Side-chain changes in an antibody Fv modelled against a sigma-24 subunit

A loop tyrosine, followed directly by a second tyrosine in a helix, marks the site studied here. The target was a sequence from a bacterial RNA polymerase sigma-24 subunit of the ECF subfamily, possibly a single domain. All structures and outcomes below were predicted by computation, and none was measured.

Target: MCDGPEAGLAHIEAALEQGELANYYLAHSARADMCRRLGRTAEARASYEKALALTQQEPERKFLQERIRQLK

Starting Fv: VH: QVQLVESGPGLVQPSQSLSITCTVSGFSSRVRIIHWVRQSPGKGLEWLGVILRKGSTFYNAAFISRLSITKDNSKSQVFFKMNSLQPNDTAVYYCDRLNLGILAMDYWGQGTLVTVSA VL: DVLMTQSPLSLPVSLGDQASISCRSSQTVLDGNGNNWLEWYLQKPGQSPKLLIYKGSNRAYGVPDRFSGSGSGTDFTLKISRVEAEDLGVYYCFQSLGNQHTFGGGTKLEIK

The predicted pose of the binder on its target:
């Protein structure tokens, strides 16, 4: 057992690489938000765009589009 | 086998906070994705929120002002806290595991009844 | 919010009958990859809910093949080809697309 706080991000990224969470909207939205807060803008944009591709619900799309627009 | 056991107070007075611990046991000590759902006589099943492996949370918008979900991966526990309870918060509260292969809640705890009285 | 409307609210049947339960969402649950984020749960008396169907039409592990899910987008149906006594209880649909997830109001399957 080796789960510390730093291992959490690596674990999510490993699961995404293995495809386990590839189609899970919340995983991409969470990764995007983590990347945005860390200043990793290109990765944040890519993850928001993945989440946007997964939802056709208008409120979710408006939220994600605004997040993408706010990235600098 | 995976098991989820909710442990809560049973009875809560109005305006007080509710704390429930979900203990996850069985297969893995790794971080889990845990949903919370409640069931009341008047409203059936209501999804309350989810905590992801890294600790990111998403909440039902109706509860976001008074709900907090946190976890301790070293103890395989997830903590549910809801403030300002009223009688209509009386319900059975469940924690549920998201199955990573199918991305659906395939294991539900037994539930814990929380009664909010005068 | 995405509203999930089930019909009927109560469905009386005889054992051996076919049963059909409808779930309609106010917004699509179909994602950009063609997956429907729609689940069906059964809650038998005195038990926790149990997953039957995920992604609209896939049976969960151990679910008998007399259960089938169909539909796409906003209109979904759960069918039971031959109702058995163990199928009695309340059926809930659930949408899990996006960051707000919603249950339907439930359909009670009961013996007439």
């Amino acid at each position: 057992m080796c789960d510390g706080p730093e291992a959490g991000l690596a674990h999510i990224e490993a699961a995404l690489e293995q495809g386990e969470l590839a189609n899970y909207y919340l995983a991409h939205s969470a990764r995007a938000d983590m990347c945005r807060r860390l200043g990793r803008t290109a990765e944040a944009r890519a993850s928001y765009e993945k989440a946007l591709a997964l939802t056709q619900q208008e409120p979710e799309r408006k939220f994600l589009q605004e997040r993408i627009r706010q990235l600098k | 086998q995976v098991q989820l056991v909710e442990s809560g107070p049973g009875l809560v007075q109005p305006s007080q906070s509710l704390s429930i611990t979900c203990t996850v046991s069985g297969f893995s000590s790794r971080v889990r994705i845990i949903h919370w759902v409640r069931q009341s006589p008047g409203k059936g099943l209501e999804w309350l929120g989810v905590i992801l492996r890294k600790g990111s949370t998403f909440y039902n918008a109706a509860f976001i002002s008074r709900l907090s979900i946190t976890k301790d991966n070293s103890k395989s526990q997830v903590f549910f806290k809801m403030n300002s309870l009223q009688p209509n918060d009386t319900a059975v509260y469940y924690c549920d595991r998201l199955n990573l292969g199918i991305l659906a809640m395939d294991y539900w705890g037994q539930g814990t009844l929380v009664t909010v009285s005068a | 919010d995405v509203l999930m409307t089930q019909s009927p609210l109560s469905l009386p049947v005889s054992l051996g009958d076919q049963a059909s339960i409808s779930c309609r969402s106010s917004q699509t649950v179909l994602d950009g990859n063609g997956n429907n984020w729609l689940e069906w749960y059964l809650q038998k008396p005195g038990q926790s809910p149990k997953l039957l169907i995920y992604k609209g039409s896939n049976r969960a592990y151990g679910v008998p093949d007399r259960f089938s899910g169909s539909g796409s987008g906003t209109d979904f149906t759960l069918k039971i080809s031959r109702v058995e006594a163990e199928d009695l209880g309340v059926y809930y649909c659930f949408q899990s697309l996006g960051n707000q997830h919603t249950f339907g109001g439930g359909t009670k399957l009961e013996i007439k």

Residues were numbered sequentially along each chain, not by an antibody scheme. Each round changed the best design so far, called the baseline. The starting Fv could not be placed reliably on the target.

In round 1, light Asn99 to His gave a predicted gain in affinity and became the baseline. In the pose that emerged, this CDR-L3 histidine packed against target Tyr25, Leu26, Glu60 and Phe63 and hydrogen-bonded to Ser29 and Glu60. Its ring, both aromatic and polar, probably suited this mixed surface better than the smaller amide.

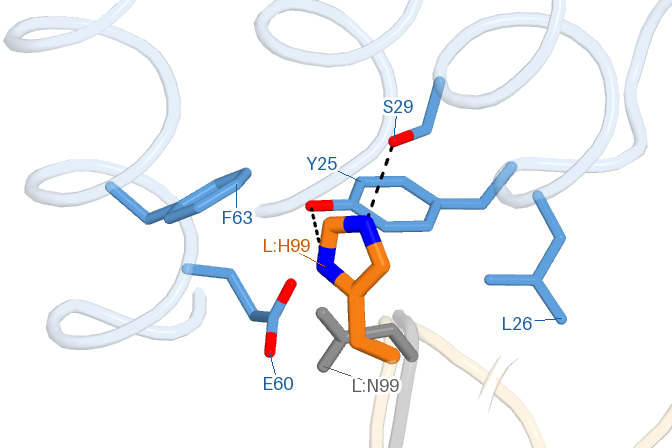
Light Asn99 to His beside target Tyr25, Leu26, Ser29, Glu60 and Phe63, with the old side chain gray, the new orange and the target blue. Each close-up shows one of several predicted models, with close polar atoms joined by dashes; the text counts only contacts that most of the models share.

In round 2, heavy Ile33 to Leu with light Thr28 to Val greatly weakened predicted binding, leaving no dependable pose. Ile33 had grazed target Leu21 and Tyr24, while Thr28 had packed on target Gln56 and bonded through its backbone to Gln57. Valine lacks a hydroxyl for this polar setting, but either change could have been responsible.

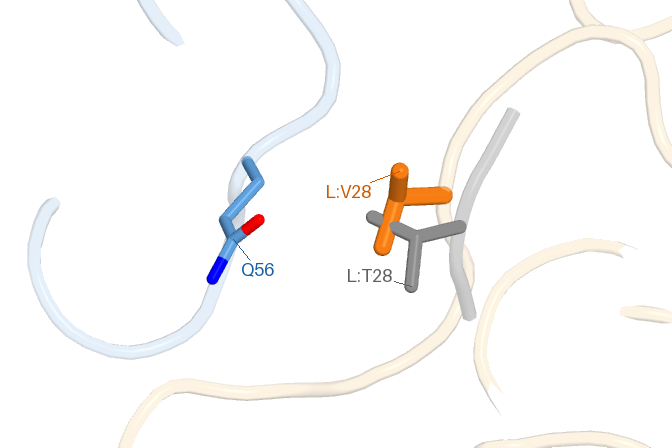
Light Thr28 to Val near target Gln56.

When heavy Leu98 to Trp and heavy Leu100 to Pro were introduced in round 3, modelled binding held steady and the baseline stayed. Tryptophan packed on target Tyr24 as leucine had, while proline loosened the contact with target Glu20. Heavy Leu103 left Tyr24 and light Leu97 gained packing on target Gln57, suggesting an even exchange.

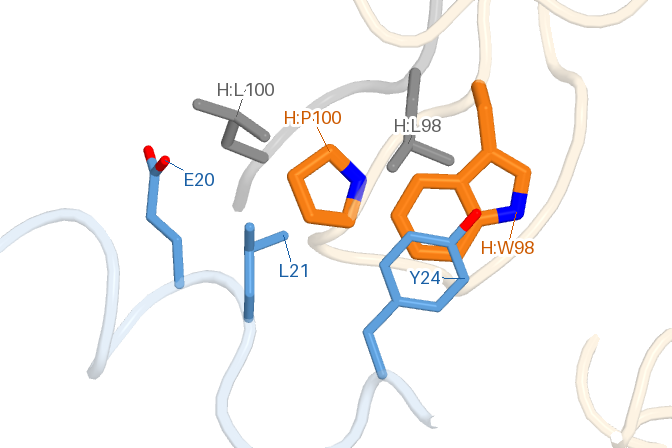
Heavy Leu98 to Trp and Leu100 to Pro with target Glu20, Leu21 and Tyr24.

Round 4 paired heavy Leu100 to Arg with light Gly98 to Leu, and predicted engagement fell sharply, with no reliable pose. Leu100 had packed on target Glu20, and Gly98 had lain close to target Tyr25, Leu26, Gln57 and Glu60. Arginine might have complemented the glutamate, but leucine may not have fitted the glycine's space.

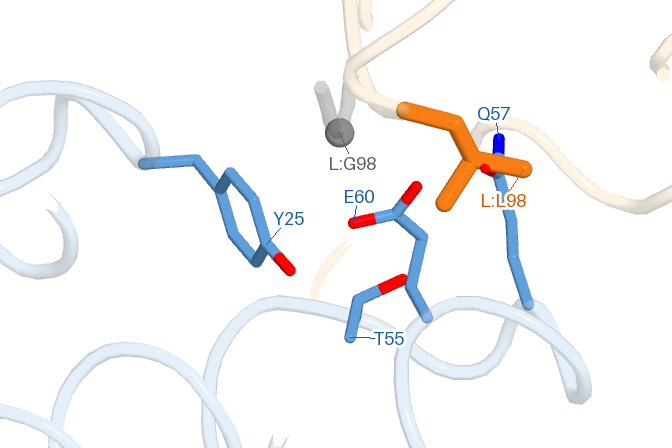
Light Gly98 to Leu, laid onto the earlier pose, with target Tyr25, Thr55, Gln57 and Glu60.

With heavy Arg53 to Val and heavy Gly55 to Asn in round 5, binding was expected to be better, and both were kept. In CDR-H2, a salt bridge from Arg53 to target Glu17 gave way to valine packing on target Gly8, His11 and Met34. Asn55 brushed target Asp3 and Gly4, where glycine had made no lasting contact. Compact nonpolar packing may have outweighed the charge pair.

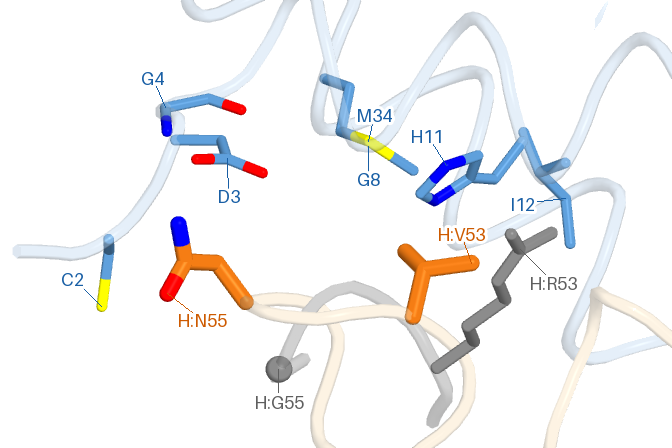
Heavy Arg53 to Val and Gly55 to Asn near target Asp3, Gly4, Gly8, His11 and Met34.

In round 6, light Gly98 to Tyr alone brought a large predicted loss in affinity. The glycine had sat just against target Tyr25, Leu26 and Glu60, and no credible pose survived its replacement. The ring probably had no room, as suspected for leucine.

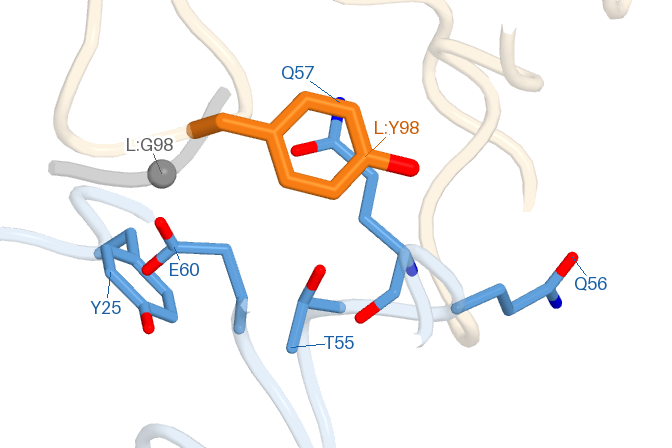
Light Gly98 to Tyr, laid onto the earlier pose, with target Tyr25, Gln57 and Glu60.

In round 7, heavy Leu52 to Gly greatly weakened computed binding, and the pose became uncertain. Leucine had packed on target Leu26, so its removal probably left a hydrophobic surface uncovered and may have loosened CDR-H2.

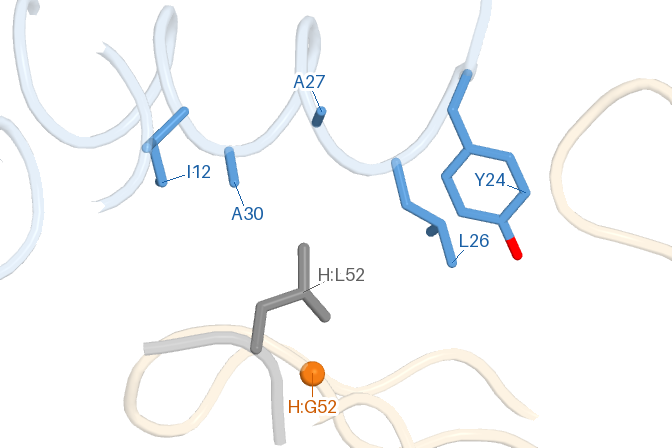
Heavy Leu52 to Gly with target Ile12, Tyr24 and Leu26.

When heavy Val53 to Ala and light His101 to Gln were introduced in round 8, predicted binding held steady, and neither was kept. Alanine packed on target Gly8 and Ile12 rather than Gly8, His11 and Met34, while glutamine skimmed target Tyr24 and Leu26 as histidine had. Neighbours may have compensated: heavy Ser56 reached target Met34, and heavy Asn55 bonded to target Asp3 and Arg37.

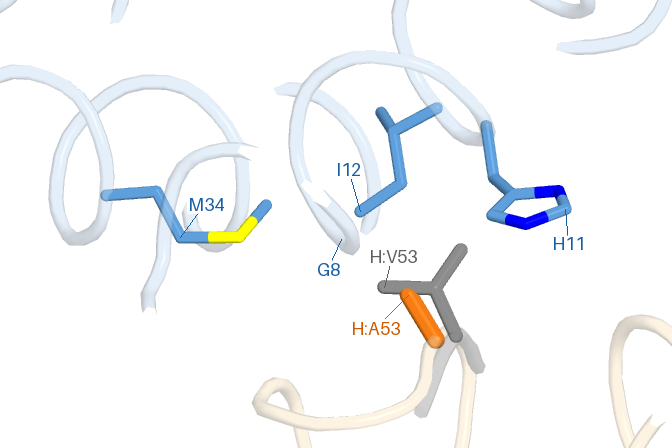
Heavy Val53 to Ala with target Gly8, His11, Ile12 and Met34.

Round 9 combined light Leu97 to Asn with light His101 to Met, and modelled engagement was reduced. Position 97 exchanged packing on target Gln57 for a backbone hydrogen bond, and methionine settled against target Leu26. However, light His99 lost packing on target Ser29, and light Gly32 lost its backbone bond to target Leu54. These losses may have outweighed several new heavy-chain contacts.

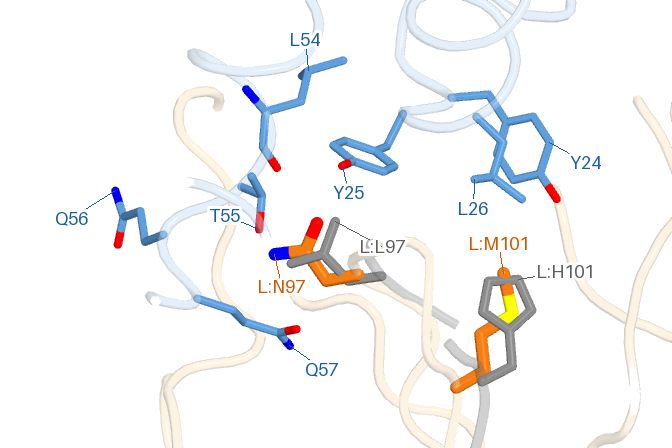
Light Leu97 to Asn and His101 to Met near target Tyr24, Leu26, Thr55 and Gln57.

With heavy Leu98 to Ile and light Asp31 to Arg in round 10, binding was expected to be far poorer, and no trustworthy pose remained. Leu98 had packed on target Tyr24, and Asp31 on target Leu54. Altered branching at the first position or a longer, oppositely charged side chain at the second could have disturbed the fit.

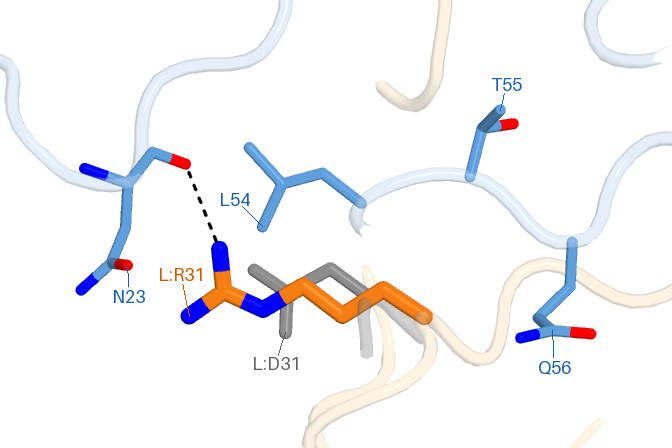
Light Asp31 to Arg with target Asn23, Leu54, Thr55 and Gln56.

In round 11, heavy Ser56 to Ile with light Leu97 to Asn gave a predicted gain in affinity, and both were carried forward. Isoleucine packed on target Met34, which serine had only grazed. Asn97 replaced packing on target Gln57 with a backbone bond to it, and both packed on and hydrogen-bonded to target Thr55. Light Gly32 shifted its bond from target Leu54 to Ala53. Since round 9 shared the asparagine, the partner change apparently mattered, although neither was tested alone.

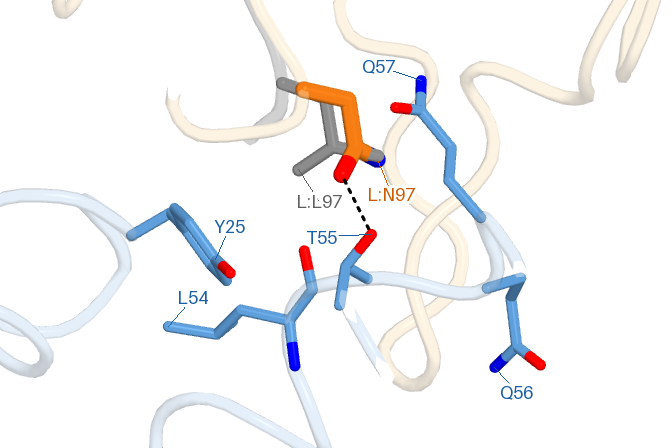
Light Leu97 to Asn with target Leu54, Thr55, Gln56 and Gln57.

In round 12, heavy Leu52 to Ile with light Leu30 to His improved predicted binding, and the pair entered the baseline. Position 52 kept target Leu26 but traded Ile12 for Tyr24, while histidine touched target Gln56 as lightly as leucine had. Heavy Asn55 gained a hydrogen bond to target Asp3, though heavy Val53 and Lys54 lost some packing. The contacts did not clearly explain the gain.

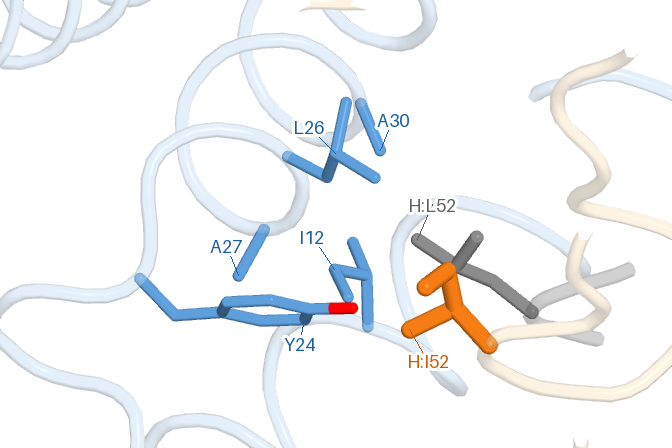
Heavy Leu52 to Ile with target Ile12, Tyr24 and Leu26.

When light Val29 to Ala and light Asn97 to Thr were introduced in round 13, computed binding held steady and the baseline stayed. Position 29 lost a faint contact with target Gln57. Threonine packed on Gln57 in place of asparagine's hydrogen bonds to target Leu54, Thr55 and Gln57, and light Gln27 gained packing on target Pro59. Those bonds thus appeared replaceable.

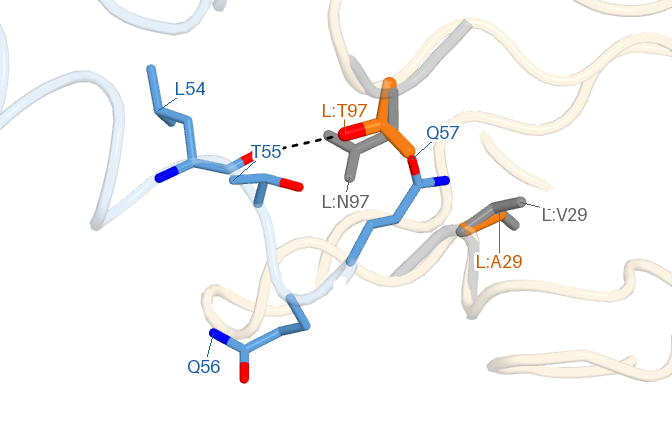
Light Val29 to Ala and Asn97 to Thr along target Leu54, Thr55, Gln56 and Gln57.

In round 14, light Gly98 to Ala greatly reduced predicted engagement. The pose shifted, placing alanine on target Pro59 instead of beside Tyr25, Leu26 and Glu60. Heavy Val31, Ile33 and Ile56 lost target Ala15, Leu21 and Ile12 respectively, and new contacts at target Gln18 and Glu20 did not compensate. Even a methyl group seemed too much, through crowding or restriction of the backbone.

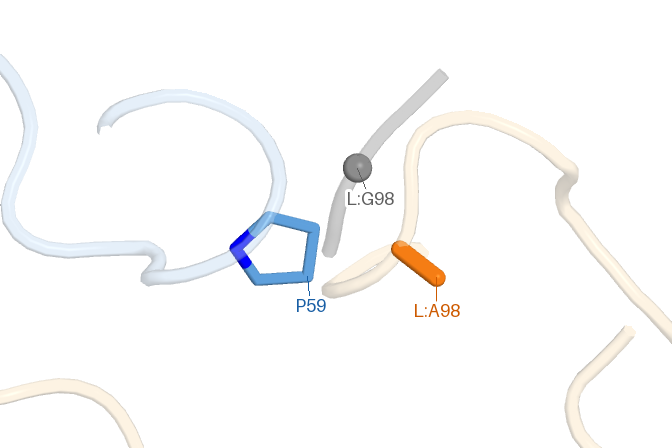
Light Gly98 to Ala near target Pro59, with the old binder laid onto the new pose.

With heavy Arg30 to Gly and light Gly98 to Pro in round 15, binding was expected to be far poorer, with no reliable pose. Arg30 had only brushed target Gln18. Proline, rigid and bulkier than the glycine beside target Tyr25, Leu26 and Glu60, was the likelier cause, given the earlier results at that position.

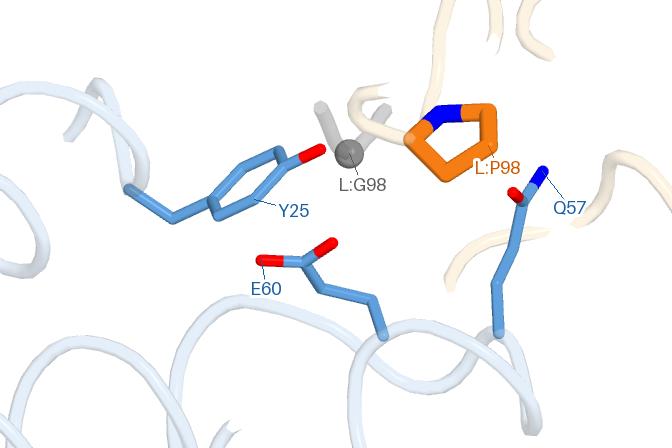
Light Gly98 to Pro with target Tyr25, Gln57 and Glu60.

The best design was the round 12 baseline, which had a confidently modelled interface and was predicted to bind far better than the start. It carried heavy Ile52, Val53, Asn55 and Ile56 with light His30, Asn97 and His99.

Final Fv: VH: QVQLVESGPGLVQPSQSLSITCTVSGFSSRVRIIHWVRQSPGKGLEWLGVIIVKNITFYNAAFISRLSITKDNSKSQVFFKMNSLQPNDTAVYYCDRLNLGILAMDYWGQGTLVTVSA VL: DVLMTQSPLSLPVSLGDQASISCRSSQTVHDGNGNNWLEWYLQKPGQSPKLLIYKGSNRAYGVPDRFSGSGSGTDFTLKISRVEAEDLGVYYCFQSNGHQHTFGGGTKLEIK

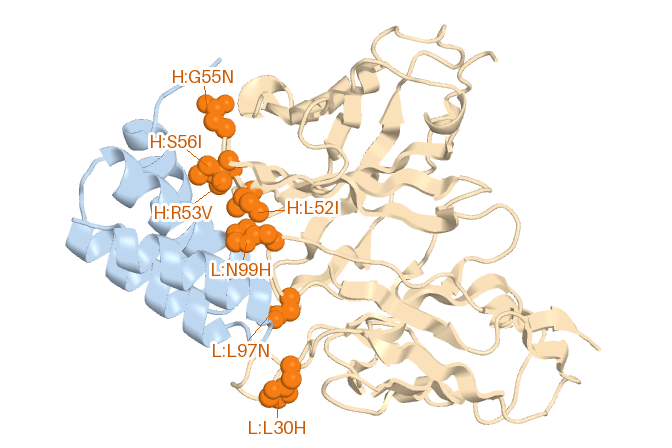
The final complex, with the target pale blue, the binder pale orange and side chains that differ from the start as orange spheres.

Overall, the predictions favored histidine at light 99, packing and hydrogen-bonding among target Tyr25, Leu26, Ser29, Glu60 and Phe63, with glycine beside it at light 98. They favored nonpolar heavy-chain side chains over target Tyr24 and Leu26, supplied by Ile33, Ile52, Phe58, Leu98 and Leu103, and over the nearby helical surface, supplied by Val53 and Ile56. Polar residues suited the edges: heavy Lys54 and Asn55 met target Asp3, while light Thr28, Asp31, Asn33, Gln95 and Asn97 followed target Ala53 to Gln57. The models argued against any side chain tried at light 98 and against glycine at heavy 52. Changes at heavy 33 and light 28 and 31, like isoleucine at heavy 98, warranted caution, although they fared badly only as members of pairs.